# Side-chain changes in a minibinder against MGME1

The starting design is a helical minibinder of 88 residues that lays its second and third helices against human mitochondrial genome maintenance exonuclease 1 (MGME1, UniProt Q9BQP7). Nothing here has been tested at the bench: the structures and all effects on binding are a model's predictions.

Target sequence: VPQNWFPIFNPERSDKPNASDPSVPLKIPLQRNVIPSVTRVLQQTMTKQQVFLLERWKQRMILELGEDGFKEYTSNVFLQGKRFHEALESILSPQETLKERDENLLKSGYIESVQHILKDVSGVRALESAVQHETLNYIGLLDCVAEYQGKLCVIDWKTSEKPKPFIQSTFDNPLQVVAYMGAMNHDTNYSFQVQCGLIVVAYKDGSPAHPHFMDAELCSQYWTKWLLRLEEYTEKKKNQ

Starting design: SPERLEEIIRKLEEAVKLFEEGKIEEALDILWEVLEELVELIEETGDPELYEILLRVMDALDLIDYGRPEEAIRILEEAIRRLEELIE

The binder covers two neighbouring patches. On a target helix, Phe52 and Leu53 form a hydrophobic surface flanked by Lys48, Gln49 and Arg56, which the binder meets with residues including Trp32, Val39 and Met58. The other patch spans target Lys162 to Phe171. There, binder Ile24, Leu28 and Ile64 gather around target Phe166, while binder Asp29 and Asp65 hydrogen-bond to target Gln168 and Ser169, respectively.

Each variant is built on the running best and compared with it.

## 1. E25Q/V39L

E25Q removes the charge from binder Glu25, which rests against target Gln168. V39L enlarges binder Val39, which touches target Lys48 and Gln49. Computed binding is about the same, and the starting design stays.

Gln25 keeps its predecessor's contact, while Leu39 trades target Lys48 for Phe52. Target Gln49 gains a backbone hydrogen bond with binder Trp32 and contact with binder Leu35, but parts from binder Glu36. These gains and losses may cancel.

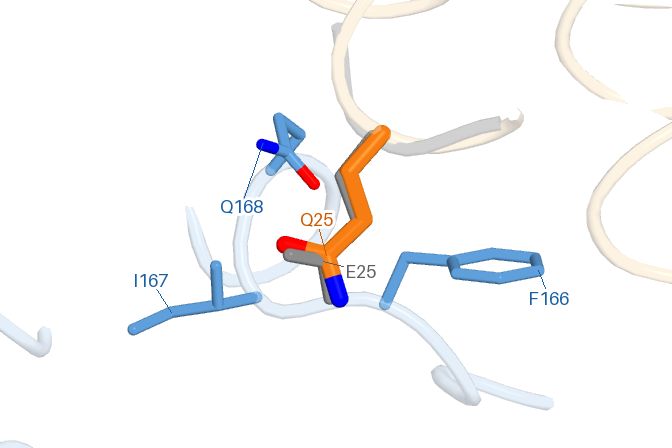
E25Q beside target Phe166, Ile167 and Gln168, with the old side chain in gray, the new one in orange and target residues in blue. Here and below, any dashes link polar atoms that lie close in one sampled model; the description keeps to bonds found in a majority of the models.

## 2. E36M/V39L

Binder Glu36, lying against target Gln49, becomes methionine, and Val39, beside target Lys48 and Gln49, again becomes leucine. The pair leaves computed binding essentially level and is not kept.

Both new side chains touch target Lys48 and Gln49, and Leu39 also reaches target Phe52. Extra hydrophobic contact with flexible polar side chains may be worth little.

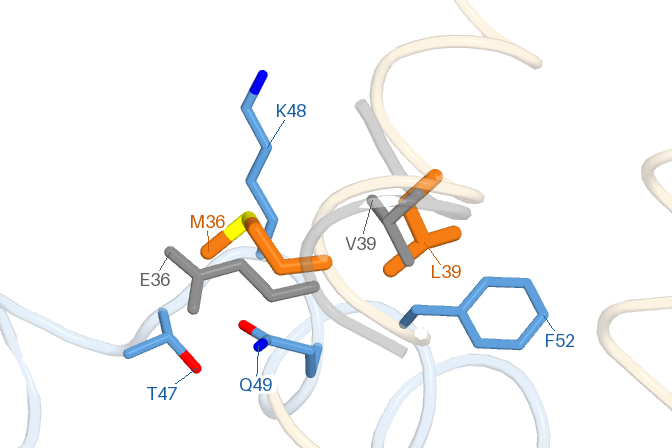
E36M and V39L with target Thr47, Lys48, Gln49 and Phe52.

## 3. E25D/V39L

The same replacement of Val39 now accompanies a shortening of binder Glu25, the neighbour of target Gln168. Computed binding goes down slightly.

Asp25 still meets target Gln168, but Leu39 touches only target Phe52, and binder Glu36 loses target Gln49. Thinner coverage of this end of the target helix could explain the dip, though neither change is isolated.

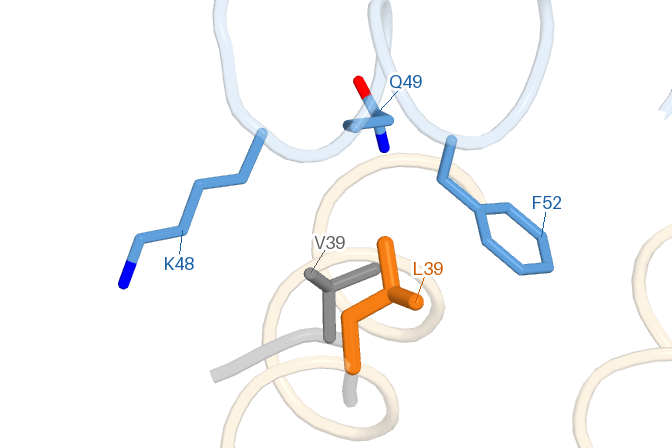
V39L with target Lys48, Gln49 and Phe52.

## 4. V39L/E52D

V39L, next to target Lys48 and Gln49, is paired with a change at binder Glu52, which has no lasting contact with the target. Computed binding goes up slightly, and this variant becomes the running best.

Leu39 lies against target Gln49 and Phe52, and binder Trp32 forms the backbone hydrogen bond with Gln49. Asp52 stays off the interface. Similar contacts arise in the earlier Leu39 variants without benefit, so they do not explain this small gain.

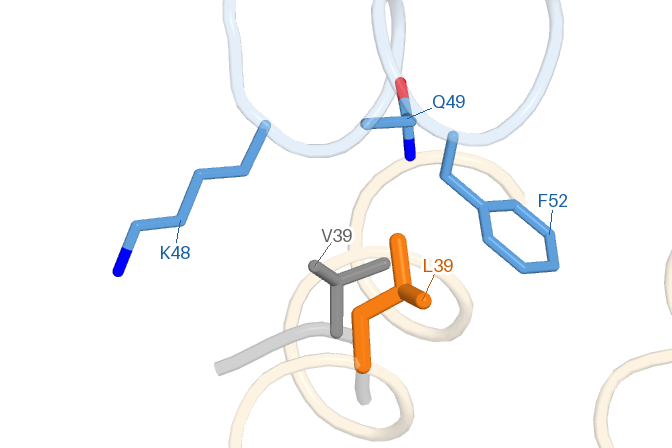
V39L alongside target Lys48, Gln49 and Phe52.

## 5. D52E/D62E

Binder Asp52, clear of the target, reverts to glutamate. Binder Asp62, which only grazes target Lys162 in the running best, also lengthens by one carbon. There is no appreciable shift in computed binding, and neither change is carried forward.

Glu62 forms a salt bridge with target Lys162. Such pairs often yield little when exposed, because water already solvates both charges well, and that may apply here.

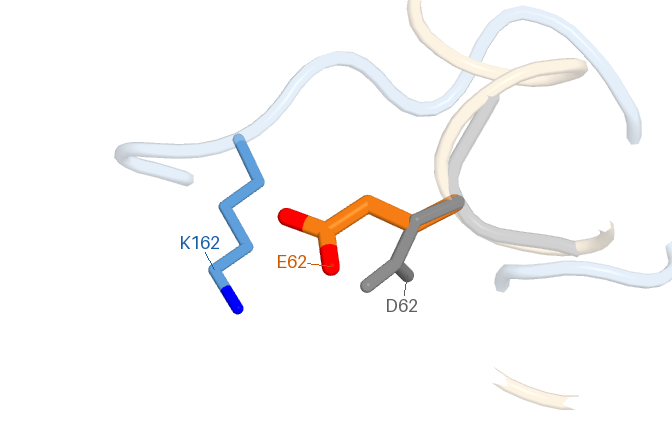
D62E with target Lys162.

## 6. D52E/Y66L

The same reversion at position 52 comes with leucine in place of binder Tyr66, which leans on target Pro163. The combination is expected to hurt slightly and is set aside.

Leu66 still touches the proline. Aromatic rings stack well on proline, so leucine may be a poorer partner, but the loss of binder Asp52 could also be responsible.

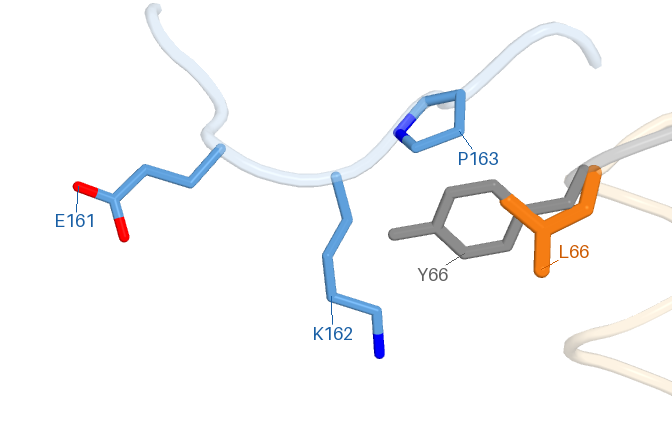
Y66L with target Glu161, Lys162 and Pro163.

## 7. L61W/Y66E

Binder Leu61, which has no consistent target partner, becomes tryptophan, and Tyr66, on target Pro163, becomes glutamate. Computed binding goes down sharply.

The binder can no longer be placed reliably, so its new contacts are unknown. The added bulk, the exchange of a ring for a charge, or their combination could be the cause. Variant 4 remains the running best.

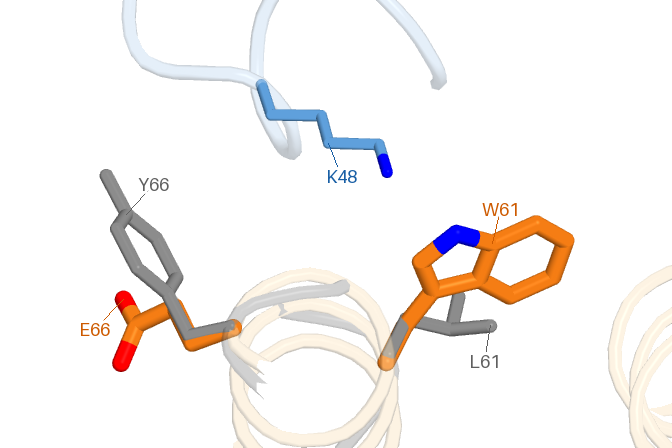
L61W and Y66E, with the old binder laid onto the new pose and target Lys48 drawn.

## 8. L55I/L61W

Tryptophan again replaces the non-contacting Leu61, this time with isoleucine at binder Leu55, which touches target Arg56. Computed binding goes up, and both changes enter the running best.

Trp61 lies against target Gln168 and hydrogen-bonds to Ser169, while Ile55 keeps target Arg56 and adds Phe52. Binder Trp32, Glu36 and Leu39 also pick up target Gln50, Gln49 and Lys48, respectively. An indole offers both a broad face and a hydrogen-bond donor, which plausibly suits this polar patch, although the credit cannot be divided between the changes. Trp61 is evidently tolerated here, so variant 7 probably reflects Y66E or that particular pairing.

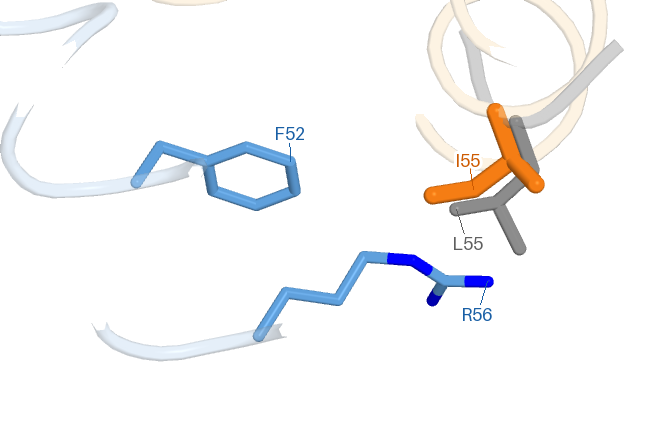
L55I with target Phe52 and Arg56.

## 9. W32H

Histidine replaces binder Trp32, which spans target Gln49, Gln50, Leu53 and Phe171 and has a backbone hydrogen bond with Gln49. Computed binding holds roughly steady, and tryptophan is retained.

His32 hydrogen-bonds to target Gln49 but gives up the larger ring's packing. New contacts from binder Leu35 to target Gln49 and from binder Met58 to target Arg56 may compensate, though others lapse nearby. A residue with many contacts is not necessarily indispensable.

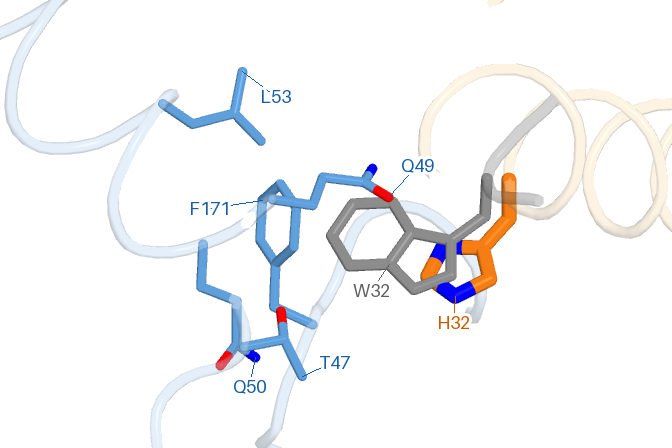
W32H with target Thr47, Gln49, Gln50, Leu53 and Phe171.

## 10. M58I

Binder Met58, which sits on target Phe52 and Leu53, becomes isoleucine. This single change is expected to hurt severely and is not adopted.

No dependable bound arrangement emerges. Isoleucine is shorter than methionine and branches next to the backbone, so with these neighbours it may fill the space over the hydrophobic patch poorly.

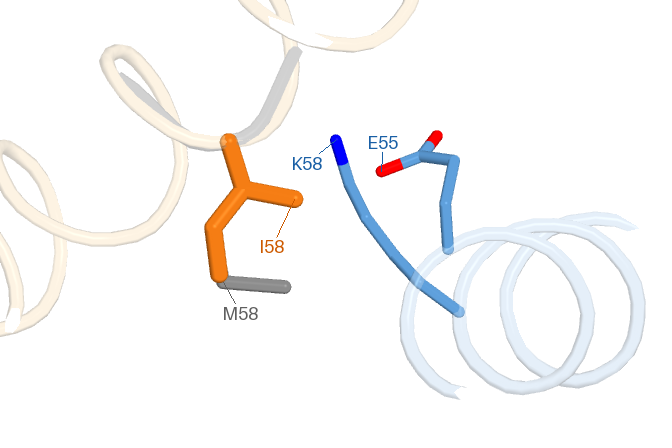
M58I, with the old binder superposed on the new pose and target Glu55 and Lys58 drawn.

## 11. D29E

Binder Asp29, which touches and hydrogen-bonds to target Gln168, gains a methylene group while keeping its charge. Computed binding goes down by a wide margin, so aspartate stays.

The binder's position on the target becomes uncertain. Since the charge is unchanged, the likely cause is geometry: a longer side chain may carry the carboxylate past its hydrogen-bonding position.

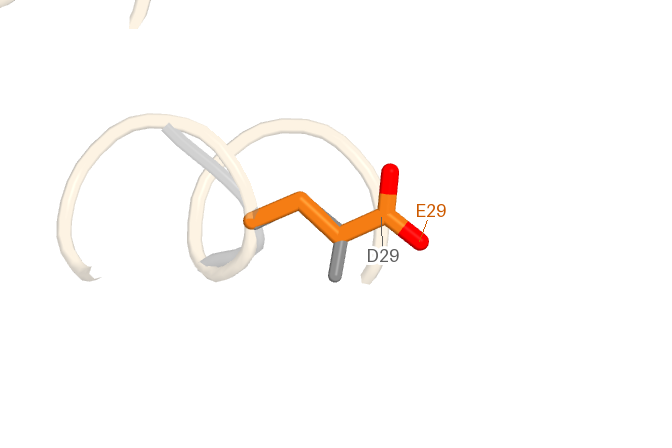
D29E, with the old binder laid onto the new pose and no target residue near enough to draw.

## 12. I24M/L35M/M58I

Methionine replaces binder Ile24, on target Phe166, and binder Leu35, which only brushes target Gln49. Met58, over target Phe52 and Leu53, again becomes isoleucine. Computed binding goes up greatly, making this the running best.

Met24 keeps target Phe166, Met35 settles against target Gln49 and Leu53, and Ile58 holds target Phe52 and Leu53. A change that is damaging alone is thus accommodated in company. One reading is that flexible Met35 fills space near Leu53 that Ile58 leaves open, but Met24 may contribute too, and neither methionine is tried separately.

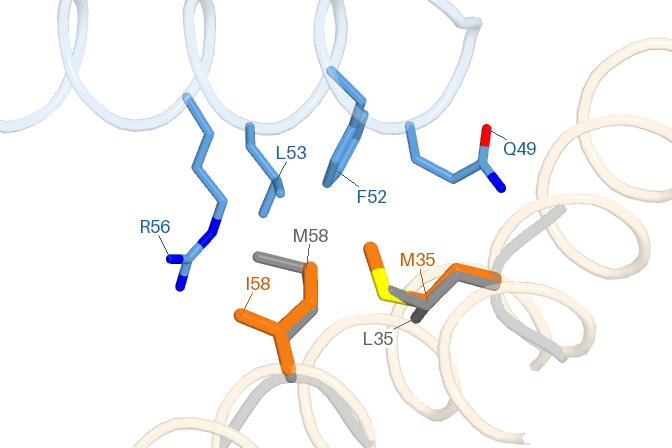
L35M and M58I with target Gln49, Phe52, Leu53 and Arg56.

## 13. L39I/D52E/Y66E

Binder Leu39, against target Lys48, Gln49 and Phe52, becomes isoleucine. Glutamate replaces both binder Asp52, off the interface, and Tyr66, on target Pro163. Computed binding scarcely moves, and the running best stands.

Ile39 keeps the same partners, while Glu66 makes only marginal contact with the proline. The tyrosine ring therefore seems dispensable in this design, suggesting that the drop in variant 7 depends on the surrounding sequence.

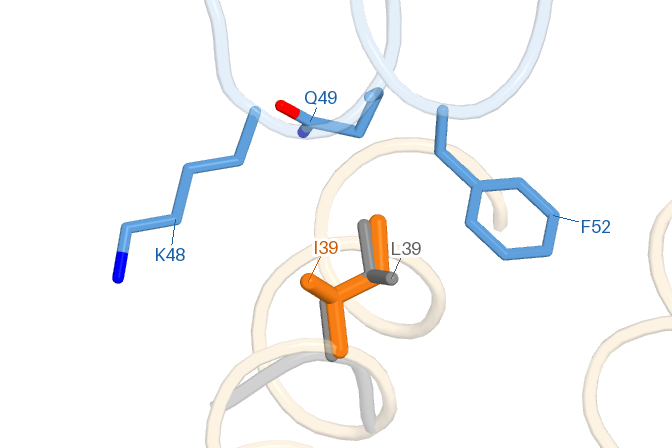
L39I with target Lys48, Gln49 and Phe52.

## 14. E25S

Binder Glu25, now lying against target Phe166 and Gln168, shrinks to serine. The change is expected neither to help nor to hurt appreciably, and it is not kept.

Ser25 hydrogen-bonds to target Gln168, including through the backbone, but loses Phe166. A salt bridge between binder Glu40 and target Lys48 also disappears. The new bonds may simply offset these losses.

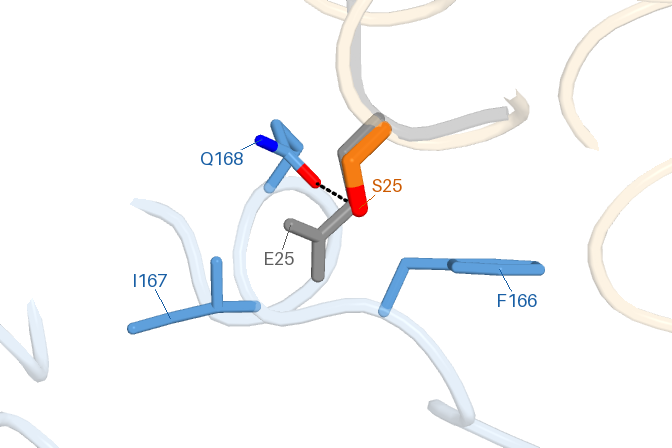
E25S with target Phe166, Ile167 and Gln168.

## The final design and what the target favors

Variant 12 is the best overall, with a confidently modelled interface and computed binding far above that of the start. It carries I24M/L35M/V39L/E52D/L55I/M58I/L61W.

Final design: SPERLEEIIRKLEEAVKLFEEGKMEEALDILWEVMEELLELIEETGDPELYDILIRVIDAWDLIDYGRPEEAIRILEEAIRRLEELIE

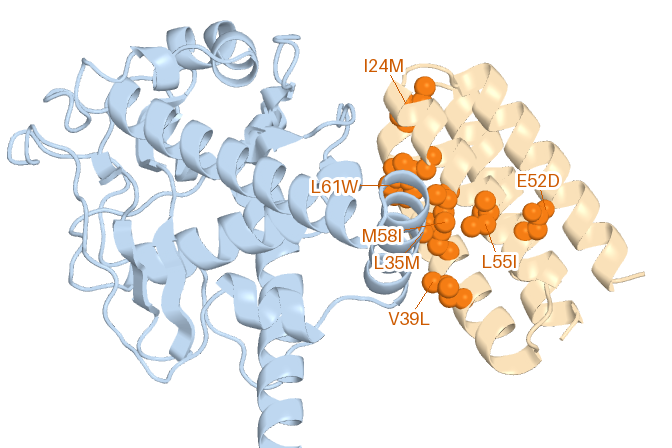
The final complex, with the target in pale blue, the binder in pale orange and side chains that differ from the start as orange spheres.

The predictions favor hydrophobic coverage of both patches. Binder Leu39, Tyr51, Leu54, Ile55 and Ile58 surround target Phe52, while binder Trp32, Met35 and Ile58 cover target Leu53. Target Phe166 takes the aliphatic side chains of binder Met24, Leu28 and Ile64. Beside it, target Gln168 and Ser169 are best served by well-placed hydrogen-bonding groups: the binder's short Asp29, its Asp65, and Trp61, which is favored together with Ile55. Binder Glu40 and Glu43 pair with target Lys48, though their contribution is untested.

Binder positions 25, 32, 36, 39 and 62 accept some alternatives with little predicted effect, and an added salt bridge or hydrogen bond does not assure a gain. The predictions argue against lengthening Asp29, against introducing Ile58 without the accompanying methionines, and against pairing Trp61 with Glu66 in a design lacking the later packing changes. They favor choosing the hydrophobic side chains as a set, because the fit of each appears to depend on its neighbours.